Editing a minibinder against a Sphingomonas MoaD/ThiS family protein

The target is a MoaD/ThiS family protein from Sphingomonas, possibly one domain of it, with this sequence: MKVLFYGRLAEAIAPELEVDARPGCSVAELRTMLAAEHPEAGPVLRSKRVRTCVGHAFVPDDYRLATADTVEFLSPVSGG

The starting design is a helical minibinder of 76 residues: SSRSKLIEKEIRLARLLKLIIENGGDEDEIISVIERMPPKIRSIFLSLVEELKNGKSRSEILSKINKIIEKIEKEQ

This is the structural model for those sequences.
């Protein structure tokens, strides 16, 4: 599945990443897996300010992902 | 093709920006999307951010974004 990062997450991880996650994985589970693989991004990934977009809509953390989904994590640019 | 991928990226980013503005997104969220835009359209969207900062309504900005998306879609 393709994952796109914006703002601080783009700098901490990458602008785009291909992630091998099981079908039916939740957004919350994806955040946990990414934080384990990229510990430096953990605090940002756990922030409630980071919104998730799938299919032109914001989705909650319990949203279940399909293999064909593109997941976008919106973190703001750094305040300084 | 590279042009088709560029057009798709422009439309995706413009639609994401529209979603952010519709849902009360702040300037830092808006800038996080604009900084990913190709140079051709980045200046257009930065100008819209300045209009928003200067008191233009979100509704008016969204209308301008819709027109930009329509123009980009005609290039496909």
């Amino acid at each position: 599945m393709k994952v796109l990062f914006y703002g601080r997450l783009a700098e901490a991880i990458a602008p785009e990443l291909e992630v091998d996650a099981r079908p039916g994985c939740s957004v919350a589970e994806l955040r946990t897996m990414l934080a384990a693989e990229h510990p430096e991004a953990g605090p940002v990934l756990r922030s409630k300010r980071v919104r998730t977009c799938v299919g032109h809509a914001f989705v909650p953390d319990d949203y279940r992902l399909a293999t064909a989904d593109t997941v976008e994590f919106l973190s703001p640019v750094s305040g300084g | 093709s590279s042009r088709s991928k560029l057009i798709e990226k422009e439309i995706r980013l413009a639609r994401l920006l529209k979603l952010i503005i519709e849902n009360g997104g702040d300037e830092d969220e808006i800038i996080s999307v604009i900084e990913r835009m190709p140079p051709k359209i980045r200046s257009i969207f930065l100008s819209l951010v300045e209009e928003l900062k200067n008191g233009k309504s979100r509704s008016e900005i969204l209308s301008k974004i819709n027109k930009i998306i329509e123009k980009i879609e005609k290039e496909q």

The site on the target centres on strands bearing Leu4, Tyr6, Cys53 and Leu74, along with the charged Arg51 and Glu72. Around them lie loop residues, including Pro15, Arg49, His56 to Phe58, Pro76 and Val77, and a helix bearing Glu11. The binder meets this surface with its first two helices and the loop between them.

All structures and binding outcomes here are computed predictions, and none has been measured. Each variant is compared with the working design, the best so far, which is initially the starting design. Edits always name binder residues.

What does Asp28→Gly do? Asp28, in the second helix, rests against the target's Pro76 and Val77 and makes a backbone-to-backbone hydrogen bond with Val77.

Result: The edit is predicted to be harmless, but brings no gain and is not kept. Glycine loses the packing and retains the hydrogen bond, which needs no side chain.

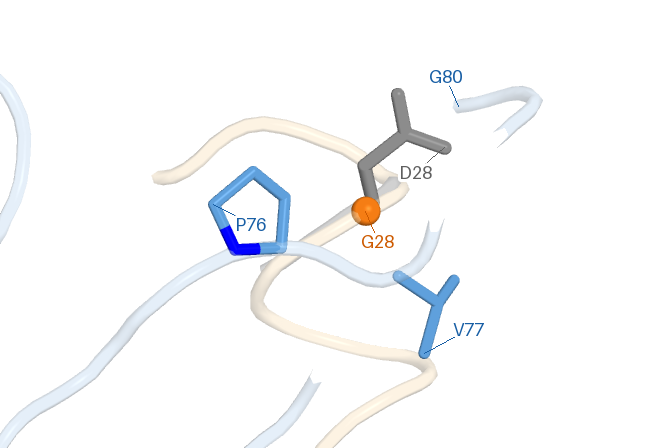
Asp28→Gly beside target Pro76, Val77 and Gly80, with the old side chain in gray, the new one in orange and target residues in blue. These views use one predicted model apiece and draw its polar contacts as dashes; the text follows the consensus of the predictions, so the two can differ.

How does Asp26→Phe fare? This loop aspartate forms a salt bridge with the target's Arg49.

Result: It is expected to reduce affinity. Phenylalanine only grazes Arg49, and nearby backbone hydrogen bonds disappear, from binder Asn23 to target Arg51 and from binder Asp28 to target Val77. Removing the charge pair may unsettle the surrounding loop.

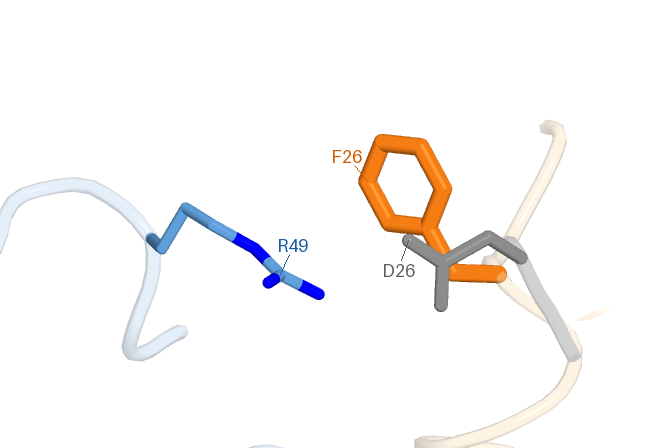
Asp26→Phe near target Arg49.

What happens with Arg12→Phe? From the first helix, Arg12 lies against the target's Leu4, hydrogen bonds to Tyr6 and forms a salt bridge with Glu72.

Result: The variant ranks far worse. The ring packs against target Leu4, His56 and Glu72, but can supply neither polar interaction. Covering a carboxylate while taking away its partner is probably costly.

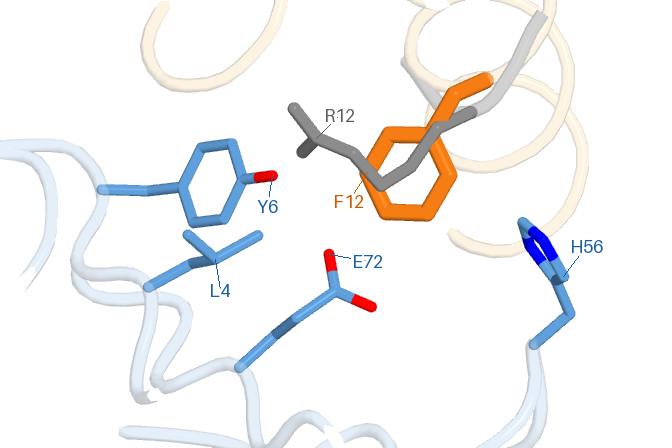
Arg12→Phe among target Leu4, Tyr6, His56 and Glu72.

What about Val33→Lys? Val33, in the second helix, only brushes the target's Tyr6 and Leu74.

Result: This is predicted to weaken binding severely, and no reliable bound arrangement emerges. The valine's faint contacts do not explain so large a loss, though a long, charged side chain may be hard to accommodate beside these hydrophobic residues.

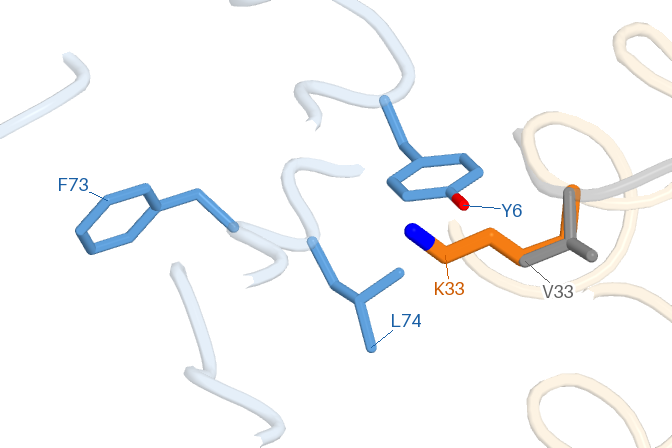
Val33→Lys laid onto the earlier design's pose, with target Tyr6, Phe73 and Leu74.

How do Leu19→Asn and Asp28→Val work together? Leu19, in the first helix, nestles against the target's Cys53, His56, Ala57 and Phe58, while Asp28 meets Pro76 and Val77.

Result: The pair ranks far worse, and the model cannot place the binder with confidence. A polar amide on a largely hydrophobic patch is a plausible cause, but the two edits cannot be separated here.

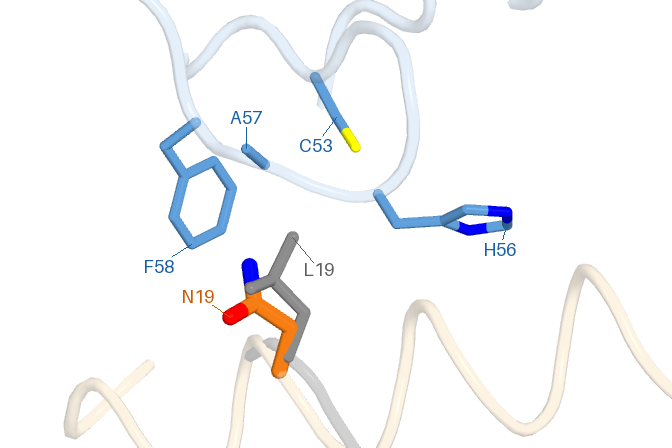
Leu19→Asn laid onto the earlier design's pose, with target Cys53, His56, Ala57 and Phe58.

What comes of Asp28→Asn with Val33→Ala? Asp28 has its packing and backbone bond at the target's Pro76 and Val77, and Val33 sits at the fringe of Tyr6 and Leu74.

Result: Predicted affinity is about unchanged, and the starting design stays. Asn28 reproduces the aspartate's contacts, and Ala33 still skims target Tyr6. Position 33 apparently accepts a smaller nonpolar residue much more readily than a lysine.

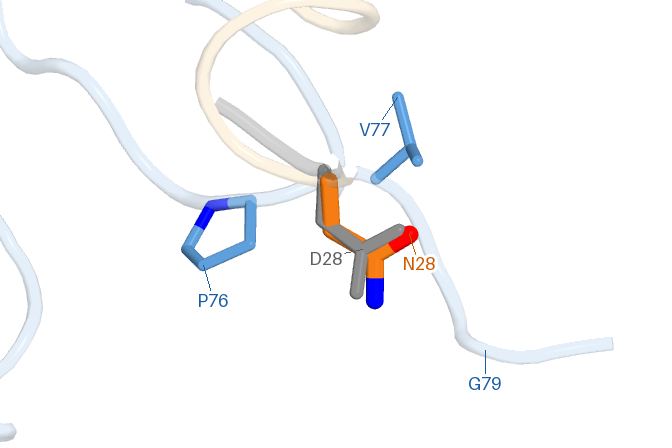
Asp28→Asn beside target Pro76, Val77 and Gly79.

What is the effect of Ser32→Ala? This serine in the second helix packs against the target's Tyr6 and Pro76.

Result: The edit is expected to enhance affinity, and the variant becomes the working design. Alanine touches the same residues, and binder Leu16 even loses contact with target Leu74, so extra contacts are not the explanation. A methyl group probably suits these nonpolar rings better than a hydroxyl, and alanine also favors a helix.

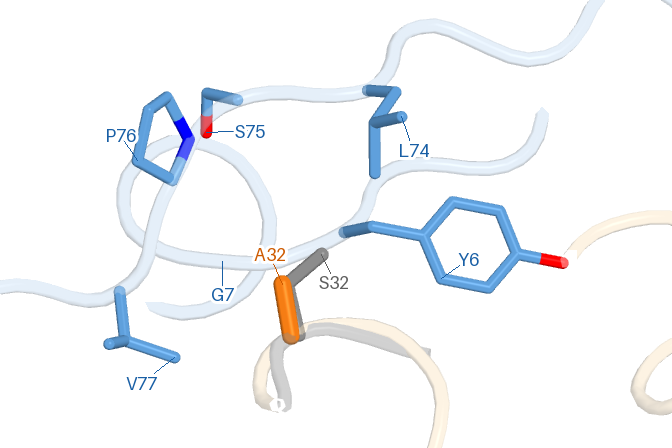
Ser32→Ala with target Tyr6, Gly7 and Leu74 to Val77.

What does Arg36→Val change? Arg36 reaches from the second helix to hydrogen bond with the backbone of target Phe5, and lies along Tyr6 and Pro15.

Result: It is predicted to diminish binding. Valine packs on target Tyr6 and Leu74, but the hydrogen bond is gone and the binder shifts. Binder Ile20 picks up target Ala57 and Phe58, while binder Leu16 slips off Tyr6 and Cys53. The arginine's long reach may help hold the helices in register.

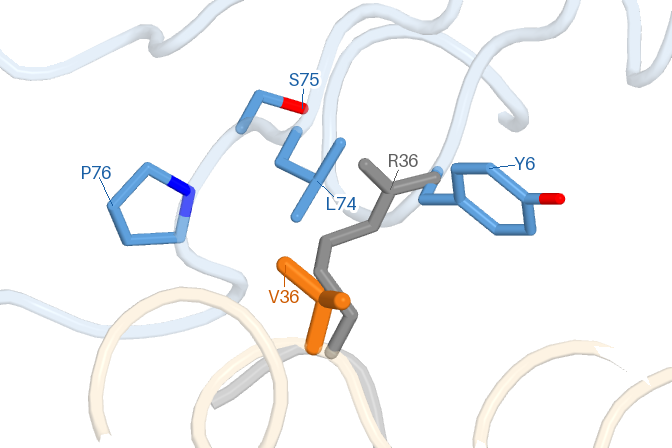
Arg36→Val with target Tyr6 and Leu74 to Pro76, the old binder laid onto the new pose.

How does Asp28→Gly fare alongside Glu29→Tyr? Asp28 contacts the target's Pro76 and Val77, and its neighbor Glu29 forms a salt bridge with Arg51.

Result: The pair is predicted to boost binding, and both edits join Ala32 in the working design. Tyr29 hydrogen bonds to the backbone of target Arg49 and packs against Arg51, Leu74, Ser75 and Pro76, while Gly28 keeps the backbone bond to Val77. Elsewhere, binder Asn23 loses its bond to Arg51, Ala32 leaves Pro76, and Glu35 comes near the target's like-charged Glu11. Since Gly28 alone made no difference earlier, the gain probably comes from tyrosine, which offers both a broad ring and a polar tip.

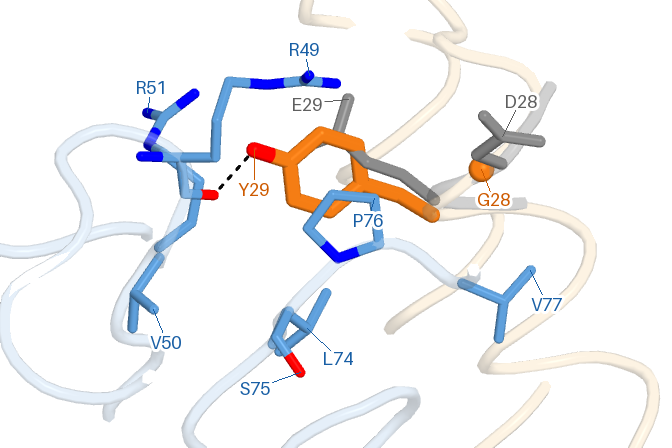
Glu29→Tyr and Asp28→Gly with target Arg49 to Arg51 and Leu74 to Val77.

What follows from Leu16→Tyr with Ile20→Leu? Both are in the first helix, where Leu16 sits among the target's Tyr6, Cys53 and Leu74, and Ile20 touches Leu74.

Result: A large drop in affinity is predicted. Leu20 still reaches target Leu74, but Tyr16 trades it for His56 and Glu72, hydrogen bonding to the latter, and binder Arg12 stops packing on Glu72. The larger ring may crowd the arginine, although neither edit is tested alone.

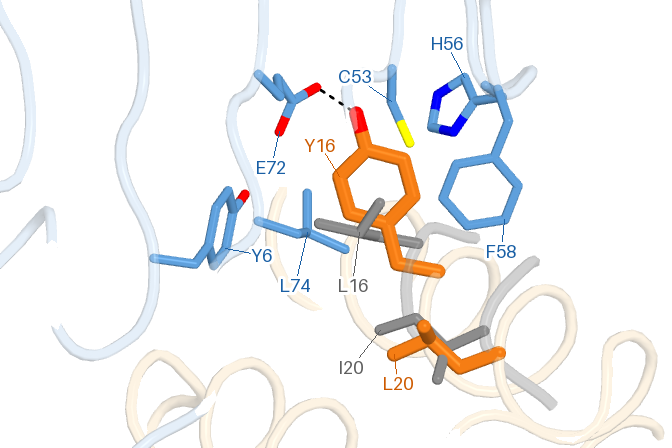
Leu16→Tyr and Ile20→Leu with target Tyr6, Cys53, His56, Phe58, Glu72 and Leu74.

And Leu16→Tyr with Ala32→His? Both original residues touch the target's Tyr6, with Leu16 also covering Cys53 and Leu74.

Result: This variant ranks far worse, with no trustworthy model of the complex. Both edits add bulk around target Tyr6, where room may be short. Tyr16 is common to this loss and the previous one, which casts suspicion on it without clearing His32.

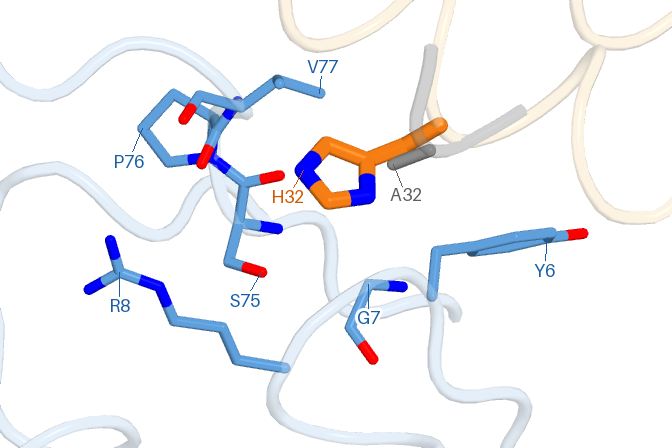
Ala32→His with target Tyr6 to Arg8 and Ser75 to Val77.

What do Lys5→Glu and Lys9→Arg do? Neither lysine, early in the first helix, has a lasting contact with the target.

Result: The pair is predicted to be harmless, and is not adopted. The replacements also stay clear of the target, which probably explains why even a charge reversal passes unnoticed.

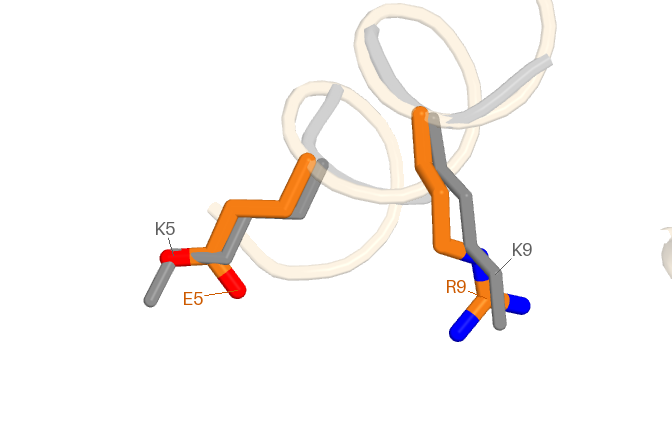
Lys5→Glu and Lys9→Arg, with no target residue close enough to draw.

What about Gly24→Asp? This loop glycine makes no consistent contact with the target.

Result: It ranks about level, so Gly24 stays. The aspartate forms a salt bridge with target Arg51, and binder Arg36 adds a hydrogen bond to the backbone of target Pro15. These gains do not show in the outcome, perhaps because water competes well for polar groups at the rim of an interface.

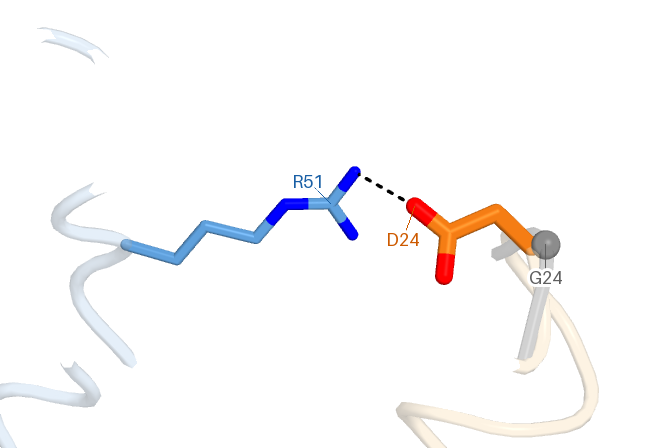
Gly24→Asp near target Arg51.

How do Leu16→Ser and Gly28→Ala fare? Leu16 covers the target's Tyr6, Cys53 and Leu74, and Gly28 holds Val77 through its backbone.

Result: Together they are predicted to be harmful. Ser16 hydrogen bonds to target Glu72 but gives up the hydrophobic packing, whereas Ala28 keeps the backbone bond and adds contact with Pro76. The vacated space at position 16 is the likelier cause, though it is not isolated.

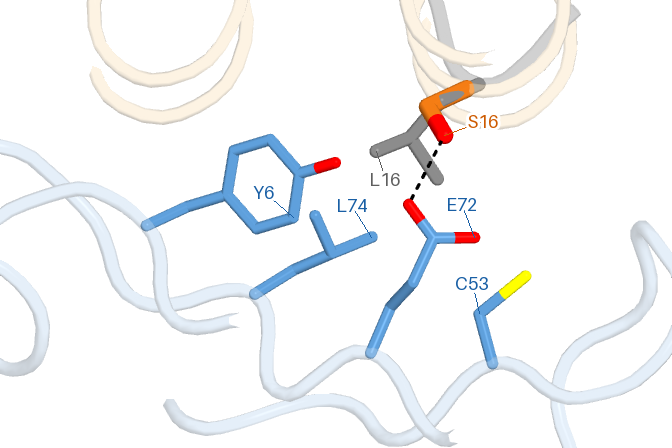
Leu16→Ser with target Tyr6, Cys53, Glu72 and Leu74.

What happens with Glu35→Phe? Glu35, in the second helix, lies near the target's Glu11, which shares its negative charge.

Result: No real change in affinity is expected, and the edit is set aside. Phenylalanine removes the like-charge pairing but finds no stable contact, suggesting that the repulsion costs little.

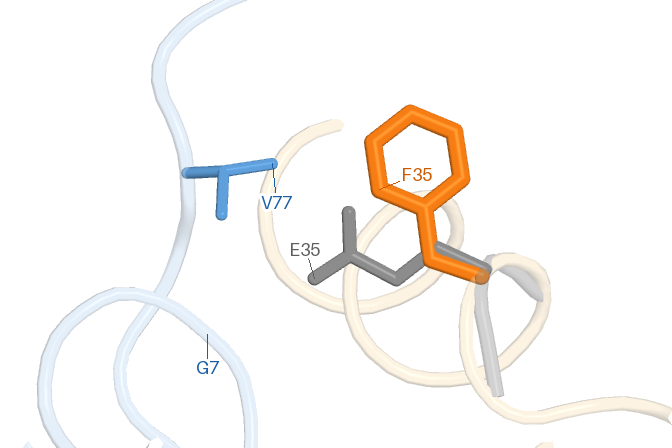
Glu35→Phe near target Gly7 and Val77.

What comes of Arg15→Ala with Leu19→Val? In the first helix, Arg15 leans on the target's His56, and Leu19 on Cys53, Ala57 and Phe58.

Result: The variant ranks about the same and is not kept. Ala15 hardly reaches His56, but Val19 touches it along with all of the leucine's partners. A smaller hydrophobic residue seems sufficient here, in contrast to the variant carrying Asn19.

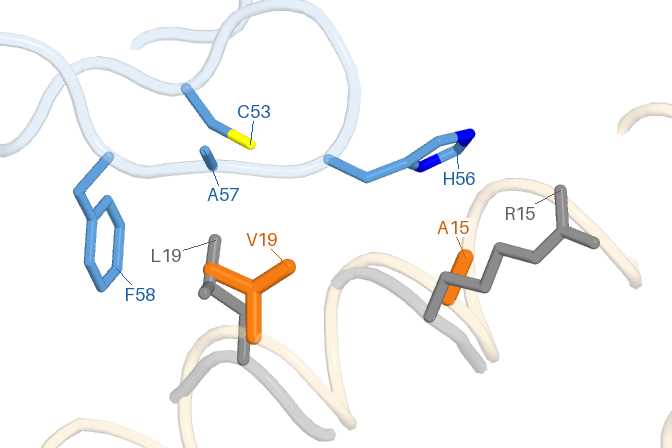
Leu19→Val and Arg15→Ala with target Cys53, His56, Ala57 and Phe58.

What do Gly28→Glu and Glu75→Met change? Gly28 has its backbone bond to target Val77, while the binder's Glu75, in the fourth helix, has no regular partner on the target.

Result: The pair is predicted to be neutral, leaving the working design as it is. Glu28 keeps the bond and packs on target Pro76 and Val77, and Met75 stays off the interface. Restoring a side chain at position 28 appears to add little.

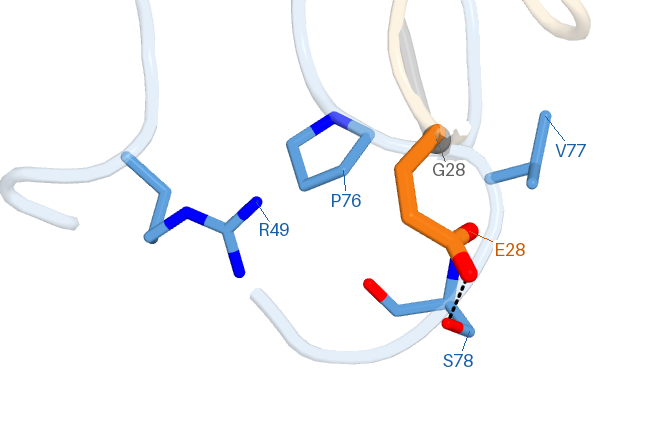
Gly28→Glu with target Arg49, Pro76, Val77 and Ser78.

How does Gly28→Phe compare? The glycine's contribution is again its backbone bond to target Val77.

Result: Predicted binding holds steady, and glycine is retained. The bond persists and the ring lies against target Pro76, Val77 and Gly79. Binder Arg15 and Arg36 gain hydrogen bonds, but Tyr29 loses its packing on target Arg51. These changes may offset one another, or simply matter little.

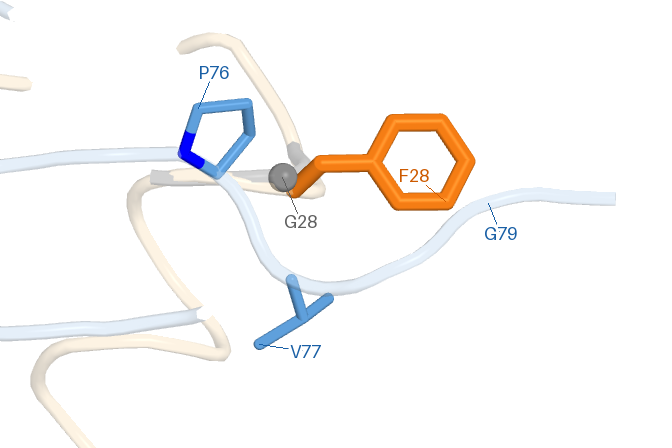
Gly28→Phe with target Pro76, Val77 and Gly79.

What is the effect of Glu35→Arg? The glutamate sits close to the target's negatively charged Glu11.

Result: The variant ranks about even and is not carried forward. Arginine forms a salt bridge with target Glu11 and packs on Val77. As glutamate, phenylalanine and arginine all fare alike, this position is probably too peripheral for charge to count for much.

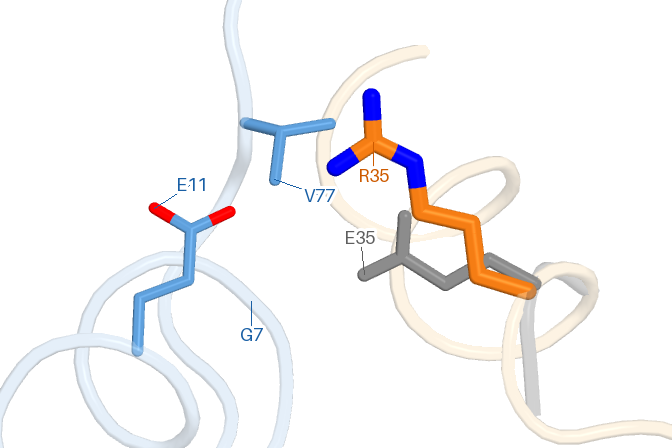
Glu35→Arg with target Gly7, Glu11 and Val77.

The best design overall ranks better than the start and has a confidently predicted interface. It carries Asp28→Gly, Glu29→Tyr and Ser32→Ala: SSRSKLIEKEIRLARLLKLIIENGGDEGYIIAVIERMPPKIRSIFLSLVEELKNGKSRSEILSKINKIIEKIEKEQ

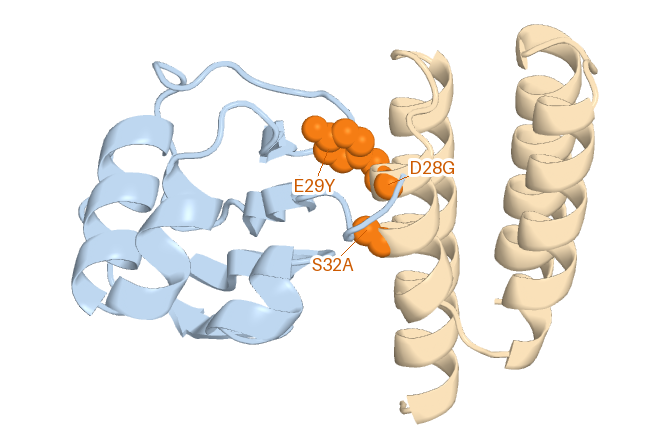
The final complex, with the target in pale blue, the binder in pale orange and side chains that differ from the start as orange spheres.

For this target, the predictions favor a close-fitting nonpolar centre. Binder Leu13, Leu16, Leu19 and Ile20 cover the surface formed by target Tyr6, Cys53, Phe58 and Leu74. Position 16 appears to need a medium-sized hydrophobic side chain, since every variant with tyrosine or serine there ranks worse, albeit with a second edit present. Position 19 accepts leucine or valine. On the second helix, alanine is favored at 32, against target Tyr6, and tyrosine at 29, where it spans target Arg51 and Leu74 to Pro76 and bonds to the Arg49 backbone.

Around that centre, the predictions favor keeping binder Arg12 paired with target Glu72, Arg36 reaching the Phe5 backbone, and aspartate at 26, which pairs with Arg49 in the starting design. Position 28 bonds to target Val77 through its backbone and tolerates many side chains, while extra salt bridges from 24 or 35 bring no predicted gain. The things to avoid are hydrophobic replacements at 12, 26 and 36, lysine at 33 and, less certainly, polar residues at 16 or 19 and added bulk at 16 or 32.